# Reading an antibody interface on the LexA repressor

A tryptophan on a short helix of the LexA repressor from Actinomadura lay at the heart of this binding site, with acidic side chains and several arginines around it. The binder was an antibody Fv, mutated trial by trial and compared each time with the best design so far, the reference. All structures and outcomes here came from computational prediction, and real binding may differ.

Target sequence: MDWAKIIKGRALIRAEVTGASMLPALRPGDRLVVLSGGDVAAGDLVVARRPDDPETVIVKRATFRDGDGWWLESDNQDAPGRRDSWDFGAVPDGRVLGRAVARYRPLRRVGLLRRARR

Starting Fv: VH: EVQLVESGGGLVQPGGSLRLSCAASGFTLSSYVIHWVRQAPGKGLEWVASILLKIGRTYYADSVKGRFTISADTSKNTAYLQMNSLRAEDTAVYYCARDAEYFFTRGSHSFGYWGQGTLVTVSS VL: DIQMTQSPSSLSASVGDRVTITCRASQDDYNFLAWYQQKPGKAPKLLIYSASNLQSGVPSRFSGSRSGTDFTLTISSLQPEDFATYYCQQRSRRGTTWTFGQGTKVEIK

Numbering runs sequentially along each chain. Binder residues are marked HC (heavy chain) or LC (light chain), and unmarked residues belong to the target.

In the starting model, HC Leu52 and His109 and LC Arg91, Thr96 and Trp98 surrounded that tryptophan, the target's Trp86. HC Arg57, LC Arg91 and LC Arg93 formed salt bridges with Asp66, Glu73 and Asp75, respectively.

## Trial 1: LC Q27L and G95I

The affinity of the LC Q27L/G95I variant was estimated to be lower than that of the starting design. LC Gln27 in CDR-L1 had only grazed Arg118, and LC Gly95 in CDR-L3 had only grazed Phe64. The variant had no reliable pose, and such faint contacts explain little, though isoleucine may have strained a turn suited to glycine.

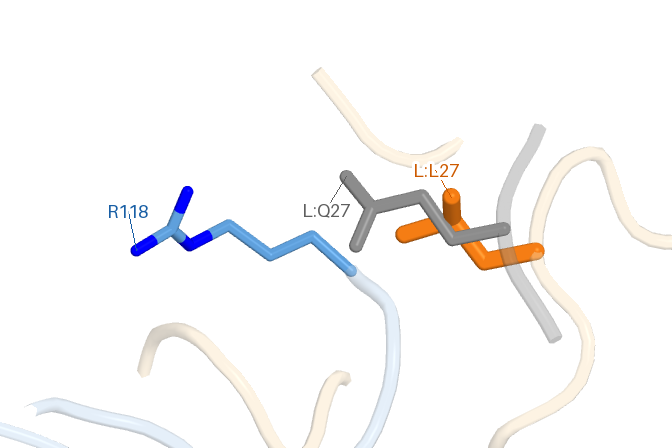
LC Q27L beside target Arg118, with the old side chain in gray, the new one in orange and the target in blue. Only one of the repeated predictions is pictured each time, with dashes for its possible hydrogen bonds; a bond that most other predictions lack is treated as absent in the text.

## Trial 2: HC F103Y and LC R93E

After HC F103Y and LC R93E, predicted affinity was far lower, and the model could not place the binder with confidence. HC Phe103 in CDR-H3 had rested against Arg83 and Asp87, its backbone hydrogen-bonded to the latter. LC Arg93 in CDR-L3 had paired with Asp75. Glutamate might have eased repulsion from nearby Arg61, but would have turned that salt bridge into two facing negative charges.

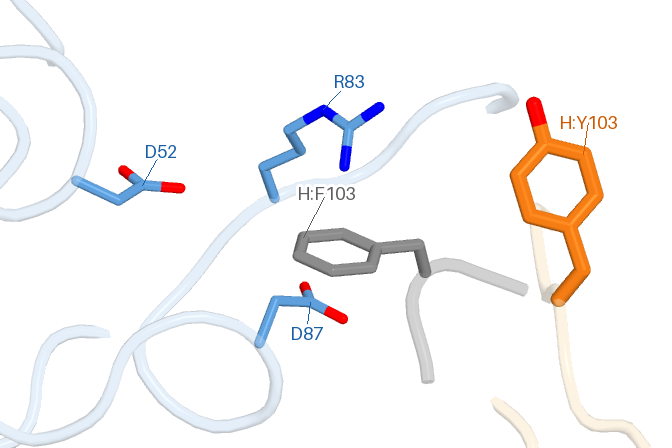
HC F103Y with target Asp52, Arg83 and Asp87.

## Trial 3: HC T105Q, HC H109I and LC R91P

Set against the reference, HC T105Q/H109I with LC R91P was at a large disadvantage in predicted binding. HC Thr105 had hydrogen-bonded to the Ala79 backbone, HC His109 to Gln77, and LC Arg91 had paired with Glu73. No dependable pose emerged. Isoleucine and proline cannot supply those last two polar links, a plausible cost right beside Trp86.

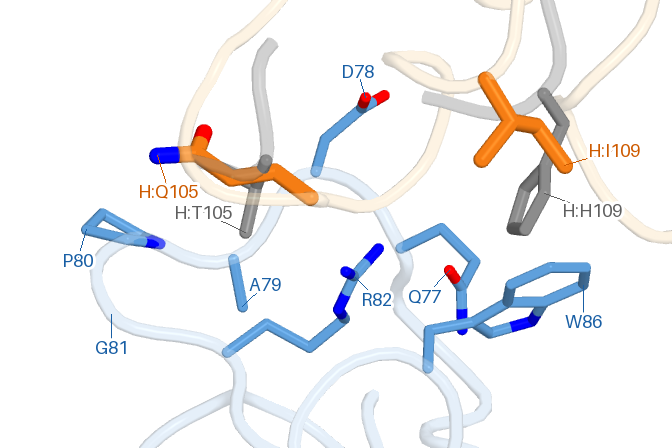
HC T105Q and H109I with target Gln77, Ala79, Arg82 and Trp86.

## Trial 4: HC I55V and LC G95P

The binder bearing HC I55V and LC G95P was predicted to engage the target more tightly, and it became the reference. In CDR-H2, valine kept isoleucine's contacts with Trp71, Phe88 and Gly89 using one carbon fewer. LC Pro95 made no lasting contact, but may have stiffened its loop.

Elsewhere, HC Val33 reached Trp86 and HC Lys54 gained a salt bridge with Asp87. The links from HC Phe103 to Arg83, HC Ser108 to Arg82 and LC Arg93 to Asp75 were lost. Either mutation could have driven this resettling.

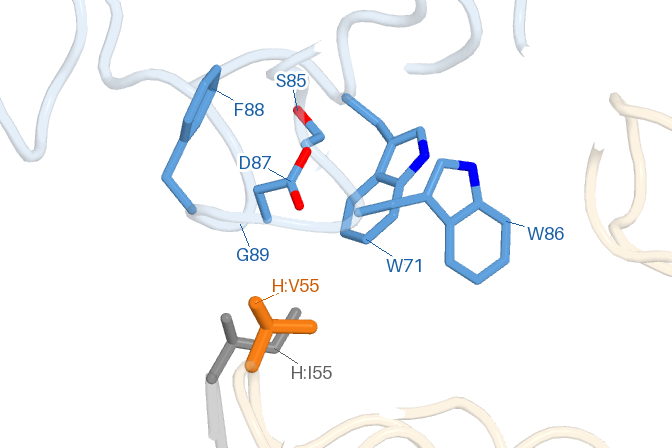
HC I55V with target Trp71, Phe88 and Gly89.

## Trial 5: HC V55L, LC R91Q and LC T96L

The variant with HC V55L and LC R91Q/T96L had an estimated affinity far below the reference's, and no trustworthy pose. Leucine changed the branching against Trp71 and Phe88, while LC Leu96 added bulk where threonine had met Trp86. Glutamine at LC 91 remained polar but lacked the charge to pair with Glu73. Both crowding and the missing salt bridge may have contributed.

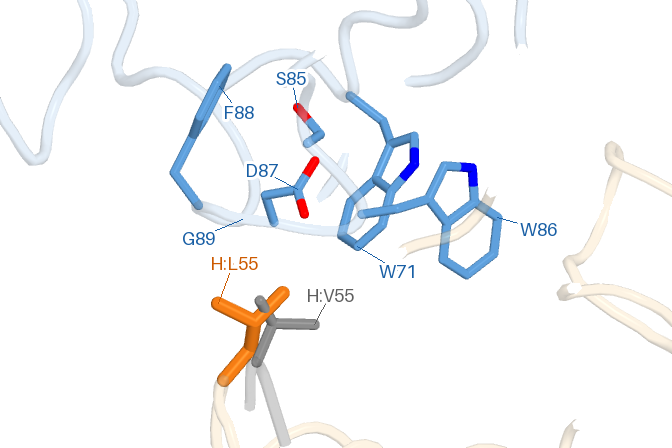
HC V55L with target Trp71, Phe88 and Gly89.

## Trial 6: HC R57P and Y102F

With HC R57P and Y102F in place, computed affinity fell. HC Arg57 in CDR-H2 had paired with Asp66 and leaned on Trp71, while HC Tyr102 in CDR-H3 had touched Arg82. The binder adopted a different pose, in which neither replacement held a contact. Proline has neither arginine's reach nor its charge, although the lost tyrosine hydroxyl could also have mattered.

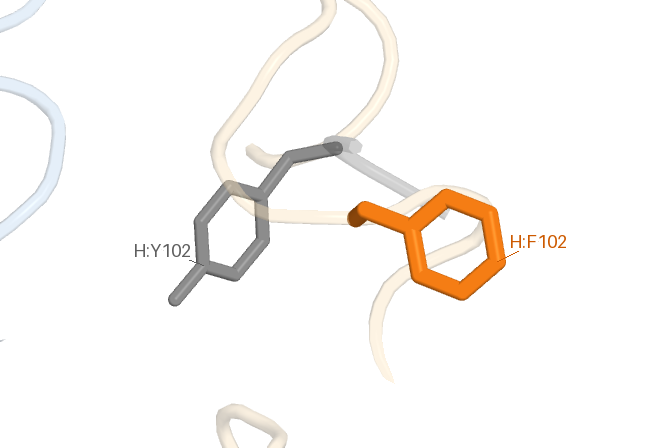
HC Y102F, with no target residue near enough to draw.

## Trial 7: HC R57H, LC D29L and LC Y49F

For HC R57H with LC D29L/Y49F, the predicted binding comparison strongly favored the reference. Histidine, shorter and mostly neutral, touched Gly89 in place of Asp66 and Trp71. LC Leu29 lost aspartate's glancing contact with Arg117, and framework LC Phe49 lost tyrosine's contact with Asp78. The pose shifted, also separating HC Val33 from Trp86 and HC Lys54 from Asp87. Together with trial 6, this suggested that HC Arg57 helped position the heavy chain.

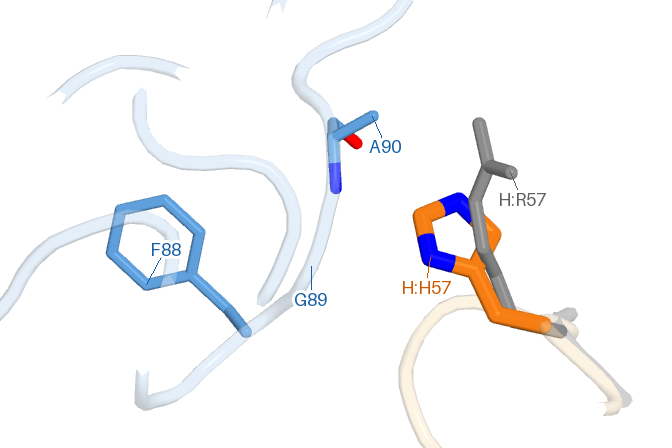
HC R57H with target Phe88, Gly89 and Ala90.

## Trial 8: HC Y102H and LC R93Y

The binder carrying HC Y102H and LC R93Y was expected to hold the target much less tightly than the reference. By now LC Arg93 was paired with Glu73, a salt bridge tyrosine could not reproduce. Histidine also put a smaller ring where HC Tyr102 had met Arg82. The variant's placement was uncertain, so these causes remained guesses.

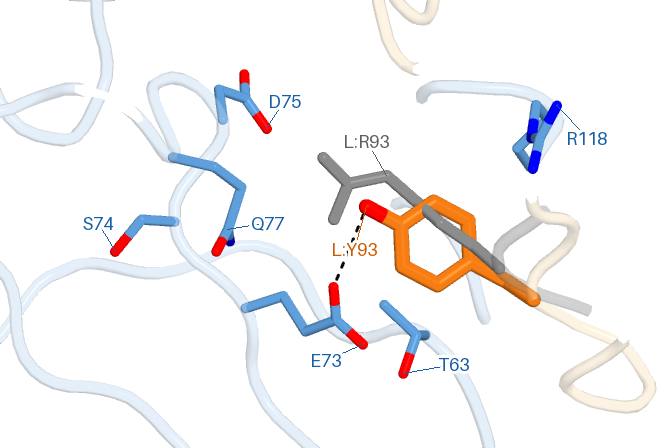
LC R93Y with target Glu73, Asp75 and Gln77.

## Trial 9: HC F103I, LC S50G and LC R91L

Affinity for the HC F103I, LC S50G/R91L variant was estimated to be much lower than the reference's, with no convincing pose. HC Phe103 had been only brushing Gly81, Arg83 and Asp87. The light chain had more to lose: glycine removed the CDR-L2 serine that hydrogen-bonded to Asp78, and leucine, though it might suit Trp86, offered Glu73 no charge.

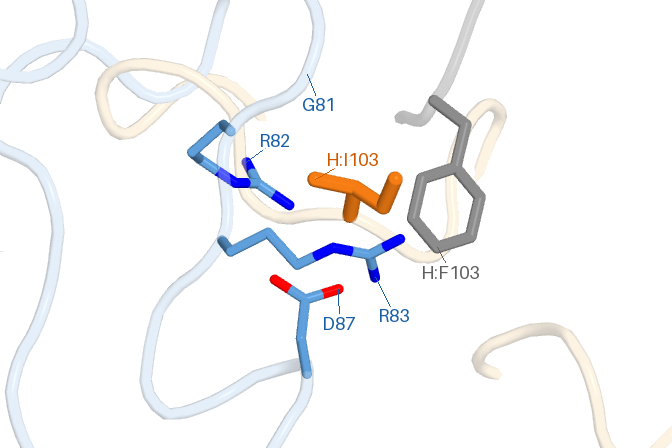
HC F103I with target Gly81, Arg82, Arg83 and Asp87.

## Trial 10: LC Q27W and R93S

Following LC Q27W and R93S, predicted affinity dropped sharply, and the pose was unresolved. LC Gln27 had no stable contact to lose, although tryptophan's bulk may have been awkward there. Serine could not replace the salt bridge from LC Arg93 to Glu73. Acidic, aromatic and small polar replacements at LC 93 had now all fared poorly, always alongside another mutation, consistent with a need for positive charge.

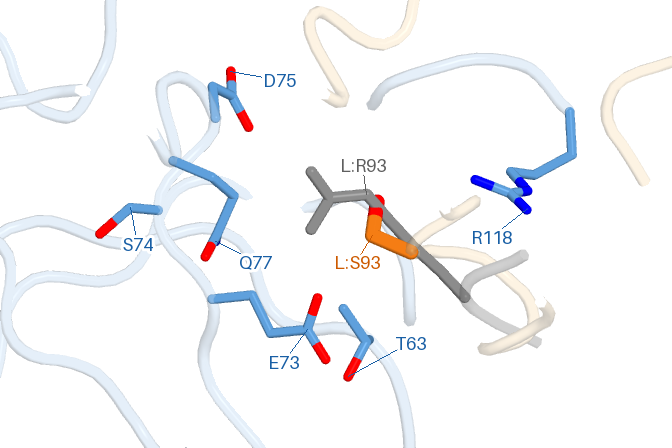
LC R93S with target Glu73, Ser74 and Asp75.

## Trial 11: HC F104Y, HC T105K and LC Y30F

HC F104Y/T105K with LC Y30F had the advantage over the reference in predicted binding, and all three were carried forward. Neither CDR-H3 position had been holding a steady contact. Now HC Tyr104 rested on Pro80, and HC Lys105 lay along Arg82 and formed a salt bridge with Asp87, which perhaps outweighed the repulsion between lysine and arginine. LC Phe30 lost tyrosine's faint touch on Ala116. The new heavy-chain contacts offered a likely explanation, but no mutation was tested alone.

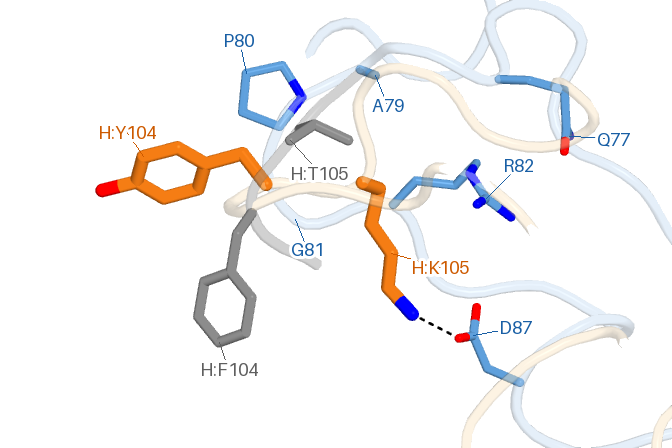
HC T105K and F104Y with target Pro80, Arg82 and Asp87.

## Trial 12: HC V33P, HC K105T and LC T96S

The binder with HC V33P/K105T and LC T96S was modelled as engaging less tightly than the reference. HC Pro33 in CDR-H1 and LC Ser96 both still touched Trp86, but HC Thr105 lost lysine's hold on Arg82 and Asp87. HC Leu52 gained Trp71, and LC Arg93 packed against Thr63 and Glu73. Against that, HC Arg57 left Phe64, HC Tyr59 left Trp86, and the HC Gly107 backbone lost its hydrogen bond to Asp78.

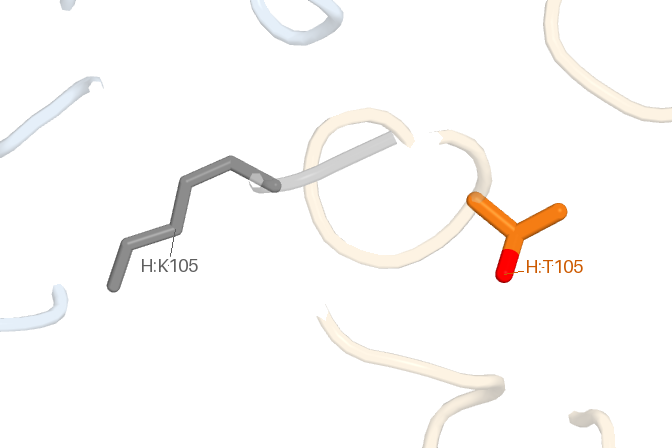
HC K105T, with no target residue within drawing range.

## Trial 13: HC V33P and K105T

The HC V33P/K105T variant's estimated affinity was also below the reference's, so LC T96S was not needed for a decline. HC Pro33 kept its contact with Trp86 and HC Leu52 again gained Trp71, while HC Thr105 merely skimmed Gln77 and Asp78. The missing salt bridge to Asp87 was the most visible loss, though an effect of proline on the backbone could not be excluded.

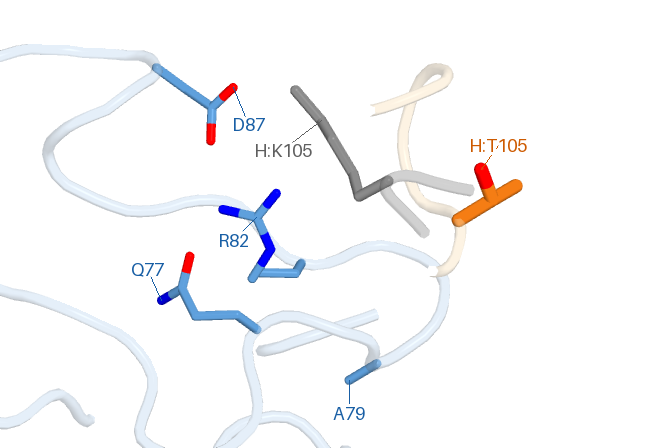
HC K105T with target Gln77, Ala79, Arg82 and Asp87.

## Trial 14: HC L52M, LC S50D and LC N53H

After HC L52M and LC S50D/N53H, computed affinity was far lower, and no credible pose was found. HC Leu52 had sat against Trp86, LC Ser50 had hydrogen-bonded to Asp78, and LC Asn53 had just reached that same aspartate. A negative charge at LC 50 probably repelled Asp78, and the more flexible methionine may have fitted Trp86 less well.

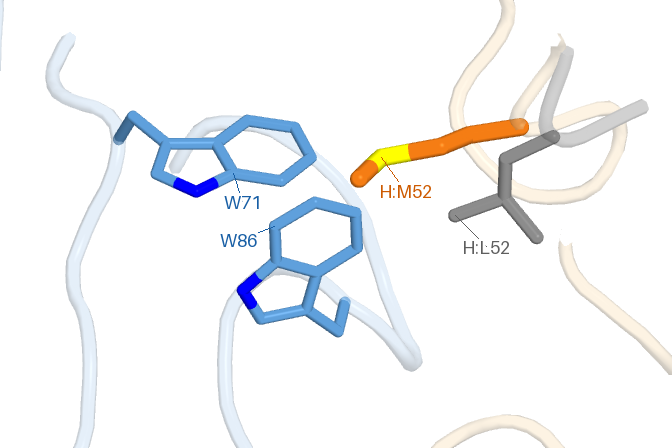
HC L52M with target Trp71 and Trp86.

## Trial 15: HC F103M and LC F32D

In predicted binding, HC F103M with LC F32D came out ahead of the reference and replaced it. Neither side chain at HC 103 held a contact, and LC Asp32 gave up phenylalanine's packing on Gln77. The gains lay elsewhere: LC Asp29 formed a salt bridge with Arg117 and a hydrogen bond to its backbone, and LC Tyr49 met Asp78. LC Arg91 and Trp98 both left Trp86. CDR-L1 may have resettled, but the mutated residues' own contacts did not explain the result.

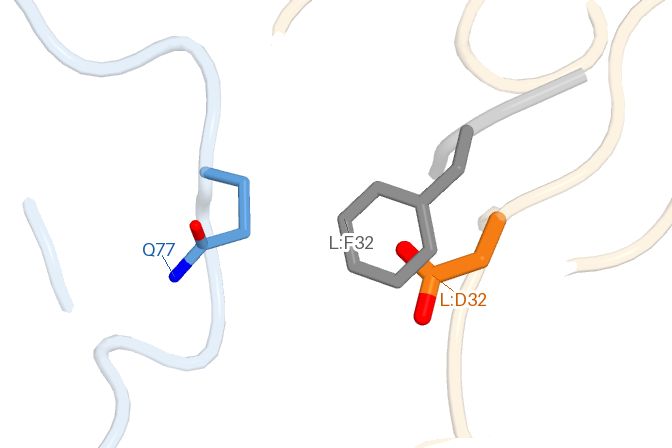
LC F32D beside target Gln77.

## Trial 16: HC H109F and LC R94K

The binder bearing HC H109F and LC R94K was predicted to grip the target far less tightly than the reference, and lacked a reliable pose. HC His109 had hydrogen-bonded to Gln77 while touching Trp86, and phenylalanine kept a ring but no polar atoms. LC Arg94 had hydrogen-bonded to the backbones of Ala42, Ala116 and Arg117, and packed against Thr63 and Arg118. Lysine retained the charge, but probably could not span that network as arginine's broad guanidinium group had.

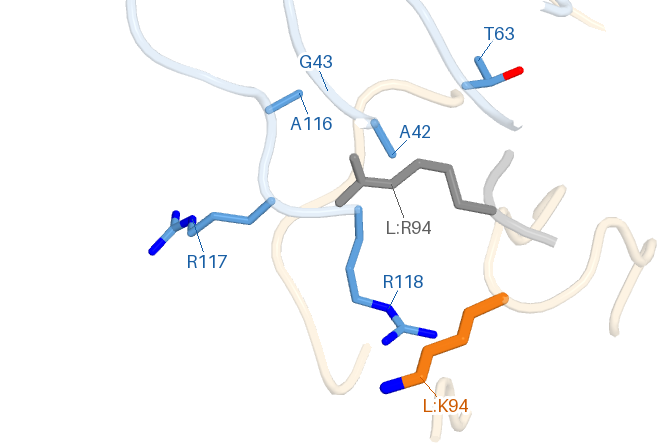
LC R94K with target Ala42, Thr63, Ala116, Arg117 and Arg118.

## What this target wants from a binder

The best design came from trial 15 and carried HC I55V, F103M, F104Y and T105K with LC Y30F, F32D and G95P. Its interface was modelled with confidence, and its predicted binding was far better than at the start.

Final Fv: VH: EVQLVESGGGLVQPGGSLRLSCAASGFTLSSYVIHWVRQAPGKGLEWVASILLKVGRTYYADSVKGRFTISADTSKNTAYLQMNSLRAEDTAVYYCARDAEYMYKRGSHSFGYWGQGTLVTVSS VL: DIQMTQSPSSLSASVGDRVTITCRASQDDFNDLAWYQQKPGKAPKLLIYSASNLQSGVPSRFSGSRSGTDFTLTISSLQPEDFATYYCQQRSRRPTTWTFGQGTKVEIK

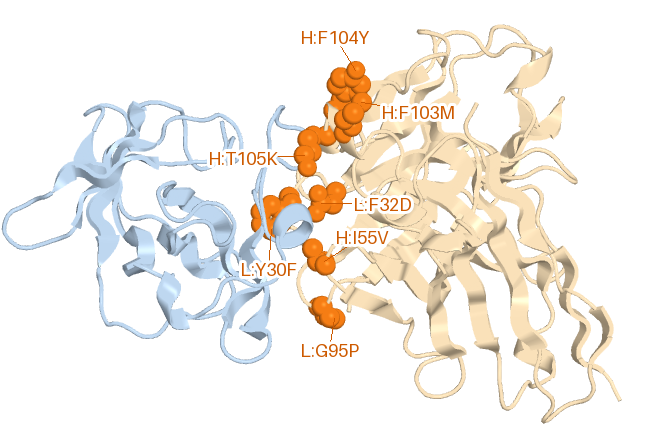
The final complex, with the target in pale blue, the binder in pale orange and the side chains that differ from the start as orange spheres.

Every trial combined mutations, so preferences at single positions remain inferences. The predictions favored a close-fitting, largely nonpolar surround for Trp86, supplied by HC Val33, Leu52 and Tyr59 and LC Thr96, with a compact valine at HC 55 against Trp71 and Phe88. HC His109 combined packing on Trp86 with a hydrogen bond to Gln77.

Around that core, they favored long, positive side chains facing the target's acids: HC Arg57 for Asp66, LC Arg91 and Arg93 for Glu73, and HC Lys54 and Lys105 for Asp87. Asp78 took hydrogen bonds from LC Ser50 and the HC Gly107 backbone. Near the target's C-terminus, LC Asp29 paired with Arg117, and LC Arg94 bound several backbone groups.

The predictions argued against removing those positive charges, placing an acid opposite Asp78, making HC 109 purely hydrophobic, or assuming that lysine could stand in for a hydrogen-bonded arginine. The favored variants changed loop positions with few lasting contacts, or trimmed a side chain while preserving its packing.